Mutating a nanobody against a Lysobacter thioesterase

The binder covers a patch of strands and neighbouring loops on a thioesterase from Lysobacter, a surface that mixes charged side chains with nonpolar ones.

Target sequence: MQDVRAMLADHLDTIPMVRAMQVGLGDIEPARLVLHAPLAANLNDKGCAFGGSLVSLMTLAGWAWVTTRLHAAGFEGCEVFVADSQVQYLAPLWDDLIAEAVAAEGEDADAFLGTFAQRGKARITVEARVPLPEGGLATTMRARYVAFAKR

Starting nanobody sequence: EVQLLESGGGEVQPGGSLRLSCAASGFTFSYSGMSWYRQAPGKQREWVSTISFIGNTKYAESVKGRFTISRDNAKNTLYLQMSSLRAEDTAVYYCAKDRRYSLRGAESEAGVAYWGQGTLVTVKP

A model of the two together, with the target as the first chain:
């Protein structure tokens, strides 16, 4: 049984763009997963956080959260893909990027796992957000993920 | 409510060591930049050290090589390990929560959002 932090770190290290962003693992909890990246590697032409990095980090956080739920439930070798997403850019971010991912309001992670166990395929919507250091949100995302059992 | 509660101060001989602790509550500690400041009698409060939310550190020149800042996010606790203490290290030491996640704005009190009450460190002559 591989430690979930090590499993995620190994997986993320295989992605060249993730290395370029210098993505790091923050808190990993059943209800919430956090990724971070330094502003210095993710600047736009104005000196604040690049919008592409913001959506990429939030997408990765959602992917990681879904992956850890499947791993904790004993499902290994699953493939998780983002199916669609909507992103809102609310304020510029002049500090390091922190992305939090949780199940979207109204979603039931246990029902997702149950459907996956029964059918080998399941969908779940994730909400992700990037907070500002002094309060409020820089960006938000709502995204649908699909998980498949590999065979 | 934000609370920062320092402990571990006391009296020590020159060359000695102390470890200060700061118990934090009322905010997301793991996202916060954290700092130590100190104020000697009759002097202005001065920056000692900062640690970013991910553990990058910065130190005042006067304490480099002698002091080590660290954090334990699981315990919401900030530490300052002080060694090779000198009489000029005598001060009230303050735990501070920075306004920023990173080392941006370190060294300036303008970058501090909340202060602790302080703990006295006395290095005997």
């Amino acid at each position: 049984m591989q430690d979930v932090r090590a499993m995620l770190a190994d997986h993320l290290d295989t992605i060249p763009m993730v290395r370029a962003m210098q993505v790091g693992l923050g808190d990993i909890e059943p209800a919430r997963l956090v990724l971070h990246a330094p502003l210095a590697a993710n600047l736009n032409d104005k000196g604040c956080a690049f919008g592409g990095s913001l959506v990429s980090l939030m997408t990765l956080a959602g992917w990681a959260w879904v992956t850890t739920r499947l791993h904790a439930a004993g499902f290994e070798g699953c493939e998780v893909f983002v199916a669609d997403s909507q992103v809102q850019y609310l304020a510029p971010l002049w500090d390091d990027l922190i992305a939090e991912a949780v199940a979207a309001e109204g979603e039931d992670a246990d029902a997702f796992l149950g459907t996956f166990a029964q059918r080998g395929k399941a969908r779940i919507t994730v909400e992700a957000r990037v907070p500002l250091p002094e309060g409020g949100l820089a960006t938000t995302m709502r995204a649908r993920y699909v998980a498949f059992a590999k065979r | 409510e934000v609370q920062l509660l320092e402990s571990g101060g006391g009296e020590v001989q020159p060359g000695g060591s102390l470890r200060l602790s700061c118990a934090a509550s009322g905010f997301t500690f793991s996202y916060s930049g954290m700092s130590w400041y100190r104020q000697a009698p009759g002097k202005q409060r001065e920056w000692v050290s900062t640690i970013s939310f991910i553990g990058n550190t910065k130190y005042a020149e006067s304490v480099k090589g002698r002091f080590t800042i660290s954090r334990d996010n699981a315990k919401n606790t900030l530490y300052l390990q002080m060694s090779s203490l000198r009489a000029e290290d005598t001060a009230v030491y303050y735990c501070a929560k920075d306004r920023r996640y990173s080392l941006r704005g370190a060294e300036s009190e303008a970058g501090v959002a909340y202060w602790g009450q302080g703990t006295l460190v006395t290095v005997k002559p």

All structures and binding effects here are computed, and would need experiments to confirm them. Residues are numbered sequentially along each chain, not by an antibody scheme, and mutations are always in the binder.

At the start, each of the binder's recognition loops (CDRs) meets the target. In CDR1, Y31 hydrogen-bonds to target R32 and E100 and lies against V34, I98, E100 and P131. In CDR2, F53 rests on target H36, D96 and I98, while I54 also touches target H36. In CDR3, R100, Y101 and S102 gather around target D95. Each design is made from, and compared with, the best so far, called the current lead.

1. Problem: What does Y101R/A106V/S108T do to the strength of the complex? Solution: It is predicted to weaken it. Binder R101 keeps the tyrosine's contacts with target D95, I98 and P131 and adds hydrogen bonding to the D96 backbone, but gives up L132 and P133. Binder L103 gains contacts with target H36, P38 and D96, while binder S102 loses its bond to target D95 and binder Y31 its packing against target E100. Positions 106 and 108 in CDR3 make no lasting contact before or after. The loop seems to settle differently, though this design alone cannot show which mutation is responsible.

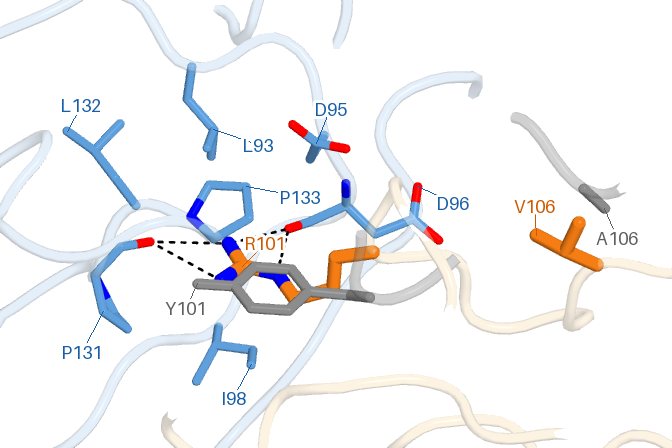
Y101R and A106V with target residues including D95, D96 and I98; old side chains are gray, new ones orange and the target's residues blue. Throughout, dashed lines are the polar contacts of just the one model drawn; the discussion ignores those that don't recur across predictions.

2. Problem: Would S30Y/F53G/Y101I hurt how this binder sticks to the target? Solution: Yes, it is predicted to hurt badly, and no reliable bound arrangement emerges. Binder S30 only grazes target D27, but glycine at 53 removes the ring covering target H36, D96 and I98, and isoleucine at 101 cannot hydrogen-bond to the backbone of target P131 and L132 as tyrosine does. Either loss could matter, as could the added bulk at 30.

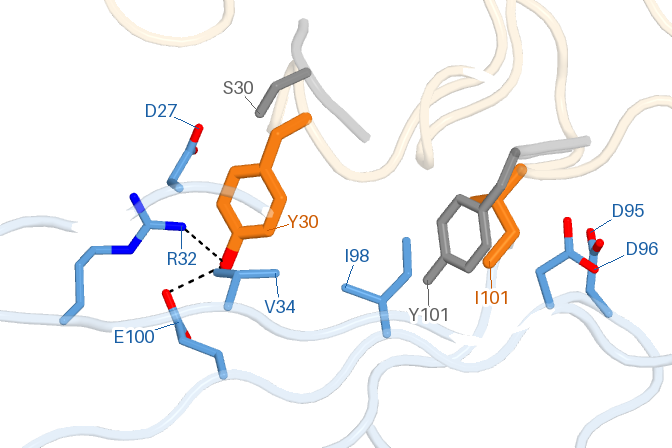
Y101I and S30Y, with target D27, R32, D95 and I98 among the residues drawn.

3. Problem: How does S102F change binding? Solution: It severely erodes predicted binding, leaving the binder's placement uncertain. In the current lead, this serine hydrogen-bonds to target D95. Phenylalanine has no hydroxyl and is much larger, so it probably both removes the bond and crowds the target loop.

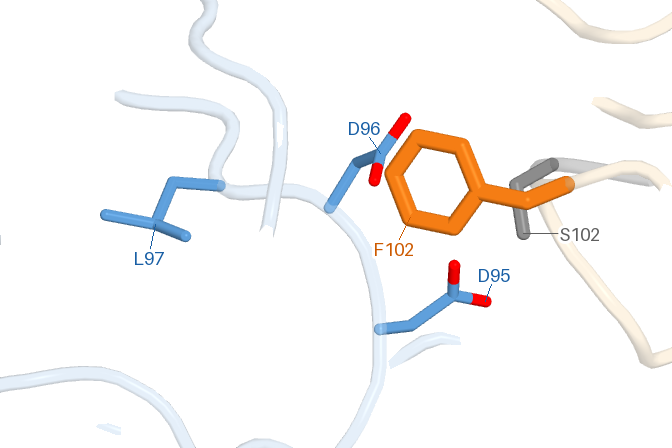
S102F laid onto the current lead's pose, beside target D95, D96 and L97.

4. Problem: Can you tell whether S102K damages the interface? Solution: Yes, modelled binding suffers greatly, and the complex has no trustworthy structure. Lysine might seem a natural partner for target D95 and D96, yet it does not replace the serine. The inference is that a short side chain with a well-placed hydroxyl counts for more here than opposite charge.

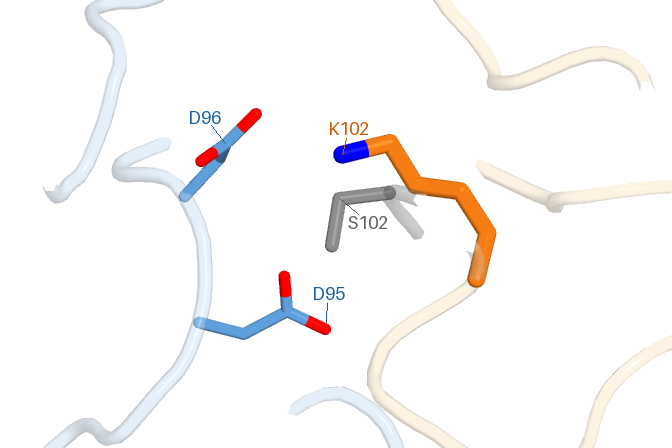
S102K overlaid on the current lead's pose, near target D95 and D96.

5. Problem: Would Y101V/S102G/R104E tighten or loosen the grip on the target? Solution: It is expected to loosen it sharply, and the new contacts cannot be read reliably. Valine lacks the tyrosine's reach toward target P131, L132 and P133, and glycine lacks the serine hydroxyl that bonds to target D95. Binder R104 only brushes target L39, W94 and D95 beforehand, and the effect of reversing its charge cannot be separated from the rest.

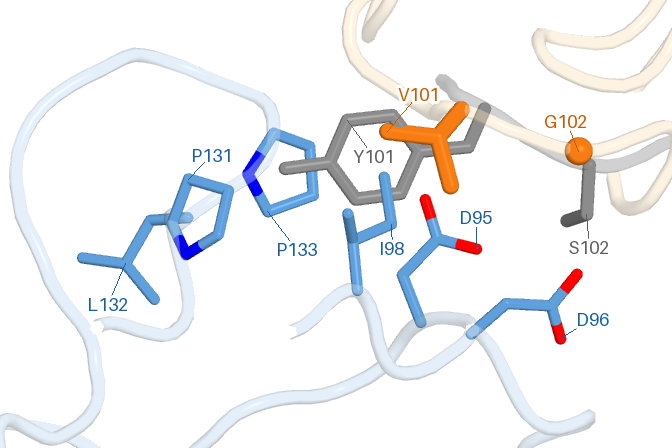
Y101V and S102G, with target D95, D96, I98 and P131 to P133.

6. Problem: What does Y31F/Y101K/S102R do to the strength of the complex? Solution: It weakens it greatly in the prediction, which settles on no convincing pose. Phenylalanine keeps the ring at 31 but drops the hydroxyl that bonds to target R32 and E100. Meanwhile, long cationic side chains replace the tyrosine and serine beside target D95. Any of these changes could contribute.

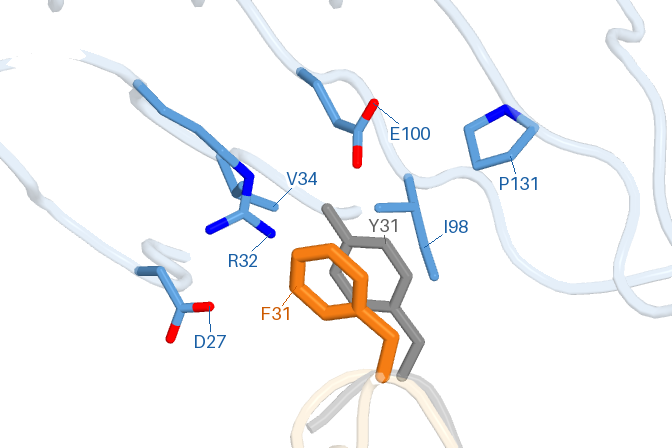
Y31F placed on the current lead's pose, among target R32, V34, I98, E100 and P131.

7. Problem: Would Y31T/R100A/Y101F hurt how the binder sticks? Solution: Yes, a large loss is predicted, with no dependable docking. Threonine is probably too short to fill the place of binder Y31 on the target's strands. Alanine trims away the arginine lying against target D95, and phenylalanine at 101 lacks the hydroxyl for the backbone of target P131 and L132. Their separate costs are unknown.

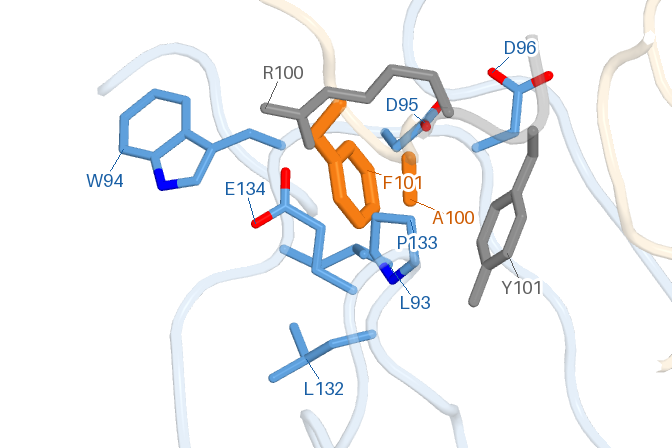
Y101F and R100A laid onto the current lead's pose, near target W94, D95, L132 and P133.

8. Problem: Briefly, how does Y101R change binding? Solution: It gives predicted binding a large boost, and this design becomes the current lead. Like tyrosine, arginine bonds through its own backbone to target D95, lies against D95, I98 and P133, and bonds to the P131 backbone. It trades the bond to the target's L132 backbone for one to the D96 backbone, and packs against D96 too. Its long stem and positive, hydrogen-donating tip plausibly suit this acidic loop. Design 1 contains the same mutation, so its setback points to A106V, S108T or both in that combination.

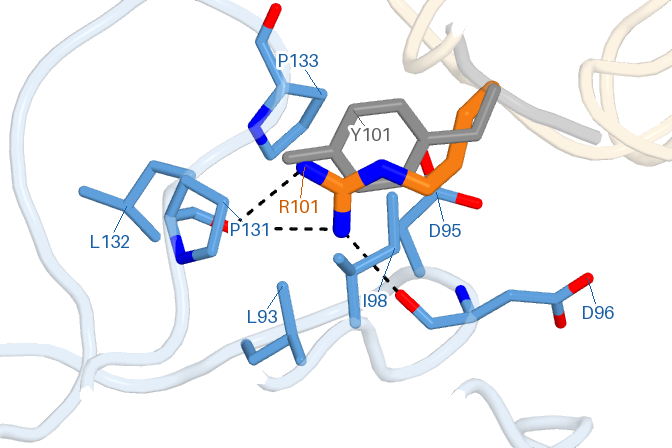
Y101R, with target D95, D96, I98 and P131 to P133.

9. Problem: Can you tell whether T28A/D98N/A106S damages the interface? Solution: No, predicted binding holds about level, and the current lead stays. Binder position 28 in CDR1 and positions 98 and 106 in CDR3 have no persistent contact with the target in either form, which may explain the tolerance.

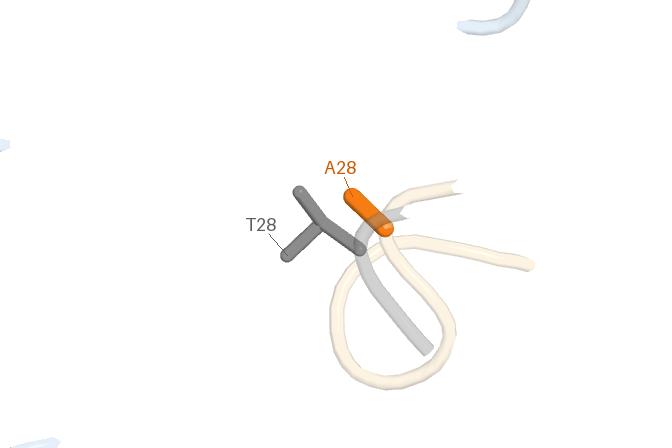
T28A, with no target residue close enough to be drawn.

10. Problem: Would Y31T/A106S/G111D tighten or loosen the grip? Solution: The computed grip loosens drastically, and the binder cannot be placed with confidence. Of the residues replaced, only Y31 steadily touches the target, so losing its ring and its bonds to target R32 and E100 is the likeliest cause. A106S is tolerated in design 9, but replacing the flexible G111 could also disturb CDR3.

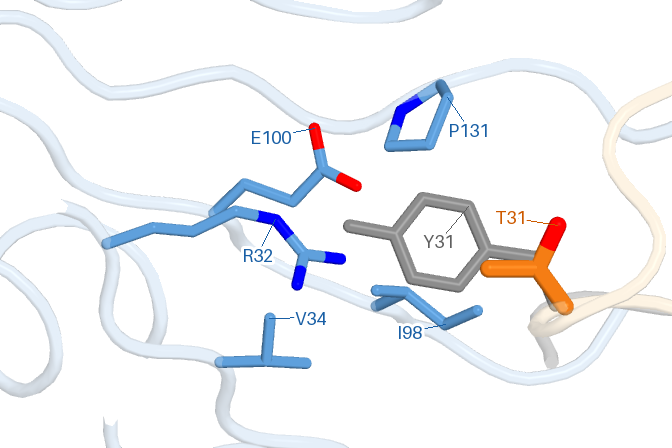
Y31T, with target R32, V34, I98, E100 and P131.

11. Problem: What does S32A/R104E/A110E do to the strength of the complex? Solution: It is predicted to strengthen it, and all three mutations join Y101R in the current lead. None of the new side chains makes steady contact, and the faint touch of binder R104 on target L39 disappears. Elsewhere, binder S30 gains a hydrogen bond to target D27. A small adjustment of CDR1 is possible, but the contacts do not reveal which mutation helps.

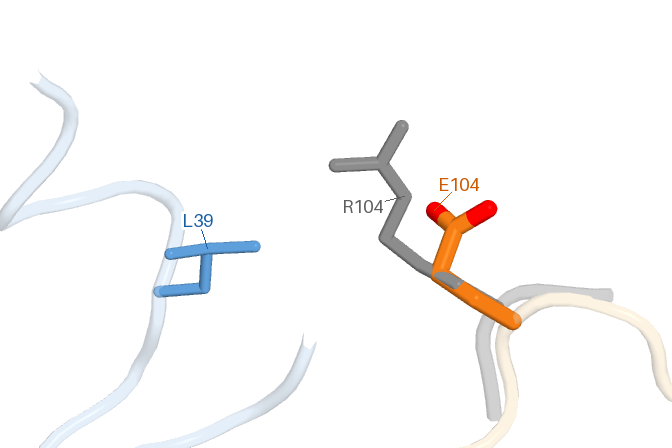
R104E, shown with target L39.

12. Problem: Would I54L/R101L/S102P hurt how the binder sticks? Solution: Yes, it is expected to hurt severely, and no credible pose remains. Leucine at 101 cannot make arginine's side-chain bonds to the backbone of target D96 and P131. Binder S102 now holds target D95 through both side chain and backbone, and proline offers neither a hydroxyl nor a backbone NH. Any effect of I54L at target H36 is hidden among these changes.

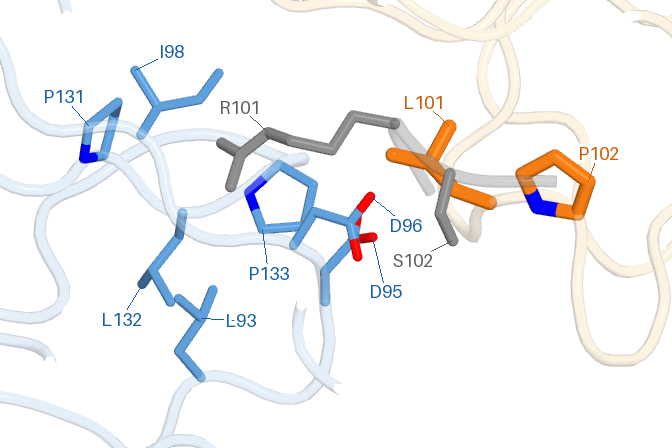
R101L and S102P overlaid on the current lead's pose, near target D95, D96, I98 and P131.

13. Problem: In short, how does A113N change binding? Solution: It erodes modelled binding heavily. This CDR3 alanine only skims target E134, and asparagine makes no steady contact. Other contacts go too: binder K97 loses its bond to the target's P133 backbone, and binder R100 loses its bond to the target's W94 backbone and its packing against D95. The small alanine may help hold CDR3 in a shape that allows these contacts.

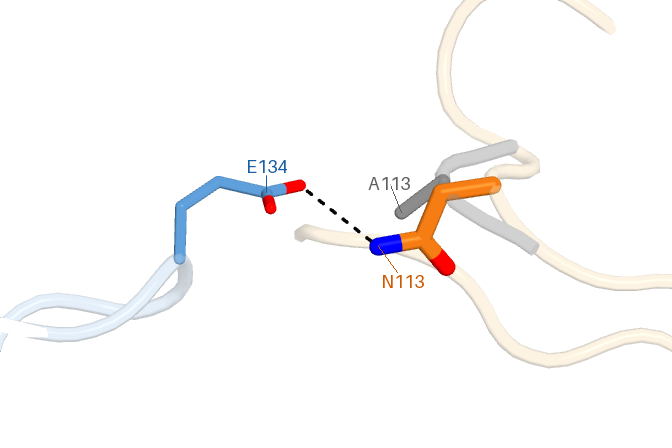
A113N, shown with target E134.

14. Problem: Can you tell whether Y31L damages the interface? Solution: Yes, predicted binding suffers greatly. Leucine still touches target I98, but loses the packing against V34 and P131 and the hydrogen bonds to R32 and E100. A new contact between binder S102 and target D96 does not compensate. A nonpolar side chain alone appears insufficient where tyrosine supplies both a broad ring and a polar tip.

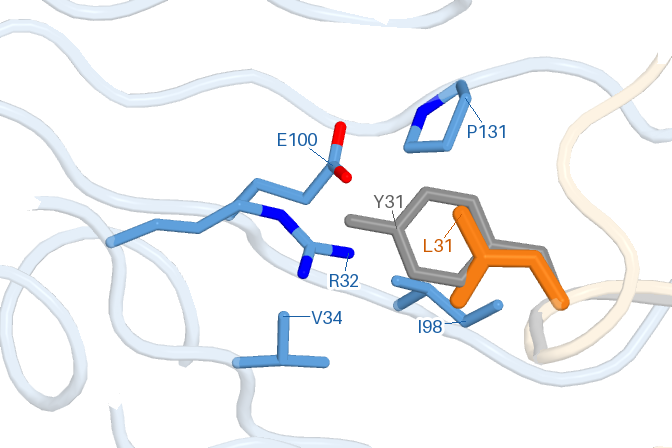
Y31L, among target R32, V34, I98, E100 and P131.

15. Problem: Would F53H/R99K/R100K tighten or loosen the grip? Solution: Neither, by the prediction, so the current lead is kept. Histidine preserves the ring's packing against target H36, D96 and I98 and adds a hydrogen bond to D96. Binder K100 retains arginine's contacts with target W94 and D95. Binder K99 still rests on target E134 but loses the salt bridge, and binder K97 lets go of the target's P133 backbone. The gains and losses may roughly cancel.

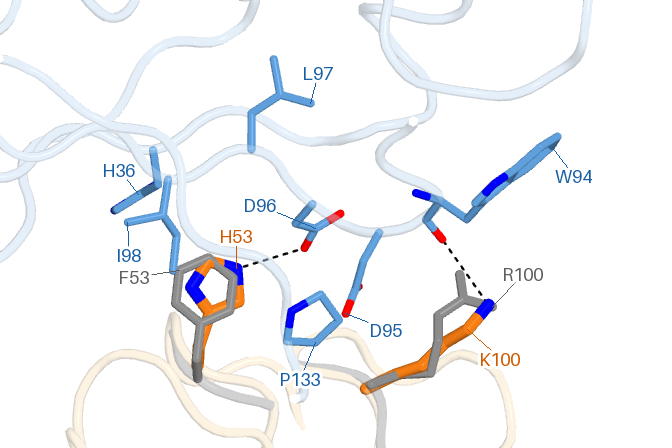
F53H and R100K, with target residues including H36, W94, D95, D96 and I98.

16. Problem: What does G33A/D98N/R101G do to the strength of the complex? Solution: It weakens the computed complex markedly and leaves its geometry unresolved. Binder G33 in CDR1 and D98 in CDR3 have no steady target contacts to lose, whereas R101 engages target D95, D96, I98, P131 and P133. Suspicion falls on R101G, although this design does not isolate it.

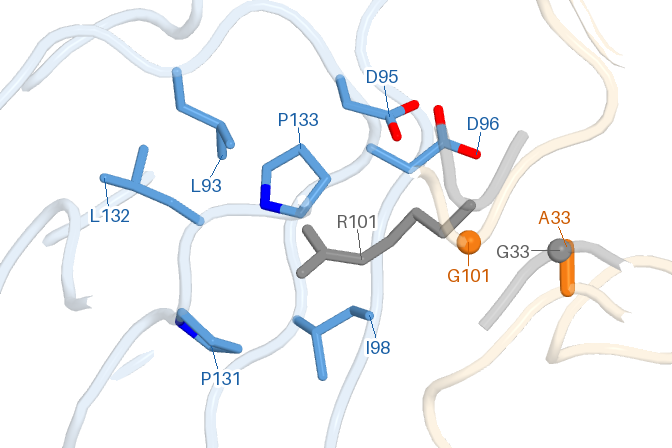
R101G and G33A, with target D95, D96, I98 and P131 to P133.

17. Problem: Would R101G alone hurt how the binder sticks? Solution: Yes, it is predicted to hurt badly, again without a reliable pose. Glycine removes the side chain that spans from target D95 and D96 to P131 and P133, and it may also make CDR3 floppier. This mutation is enough to produce a loss like that of design 16.

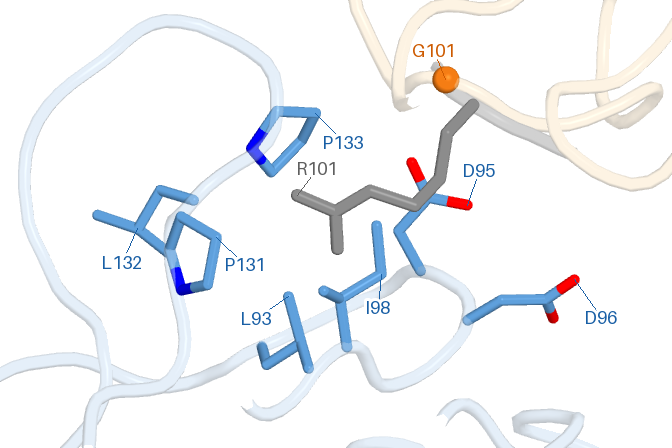
R101G placed on the current lead's pose, near target D95, D96, I98, P131 and P133.

18. Problem: How does A113D change binding? Solution: It erodes predicted binding. The alanine's light touch on target E134 vanishes, as does the salt bridge from binder R99 to that residue. Binder K97 and R100 also lose their bonds to the backbone of target P133 and W94, respectively. Charge repulsion is unlikely to be the whole reason, since neutral asparagine fares poorly too. A larger polar side chain disturbing CDR3 would fit both results.

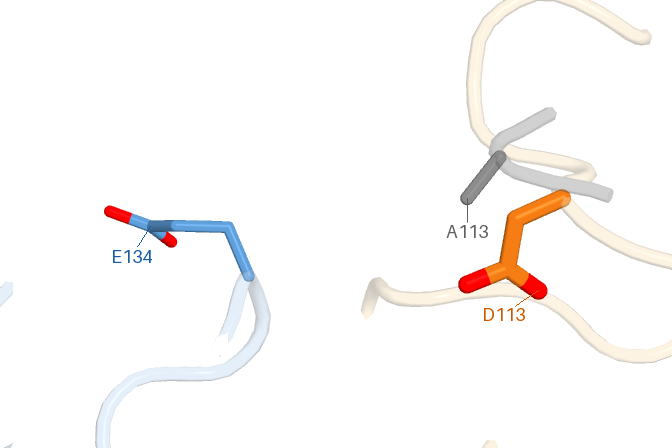
A113D, shown with target E134.

The best design overall is design 11, which carries S32A/Y101R/R104E/A110E. It is predicted to bind far better than the starting nanobody, and its interface is modelled with confidence.

Final sequence: EVQLLESGGGEVQPGGSLRLSCAASGFTFSYAGMSWYRQAPGKQREWVSTISFIGNTKYAESVKGRFTISRDNAKNTLYLQMSSLRAEDTAVYYCAKDRRRSLEGAESEEGVAYWGQGTLVTVKP

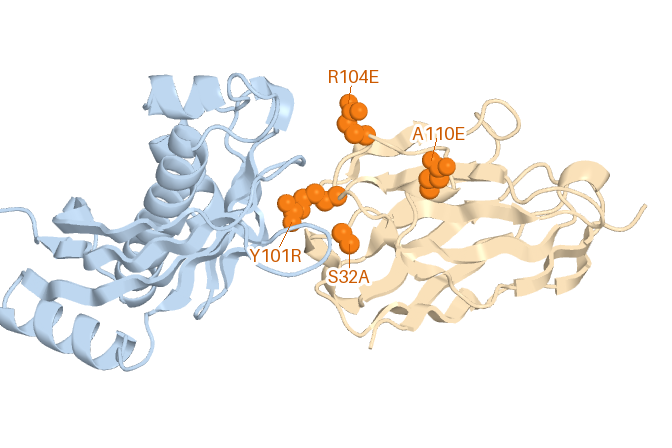
The whole final complex, with the target pale blue, the binder pale orange and the side chains that differ from the start as orange spheres.

The predictions favor a binder anchored by Y31, R101 and S102. Position 31 wants tyrosine, with its ring against target V34, I98 and P131 and its hydroxyl at R32 and E100. Position 101 does best with arginine, which packs between the target's loops and bonds to the backbone of D96 and P131. Position 102 wants a small hydrogen-bonding side chain, serine, at target D95.

Around these anchors, the favored designs keep a ring at binder position 53 over target H36, D96 and I98, and long positive side chains at 99 and 100 toward target E134 and D95. Histidine and lysines are tolerated there when introduced together. Binder S30, I54 and K97 add supporting contacts, and S32A/R104E/A110E helps as a set.

The predictions argue against replacing the tyrosine at 31 with a smaller aliphatic residue, stripping the side chain from 101, adding bulk at 102 even with a complementary charge, and putting asparagine or aspartate at 113, where an alanine that hardly meets the target appears to support the contacts of other CDR3 residues.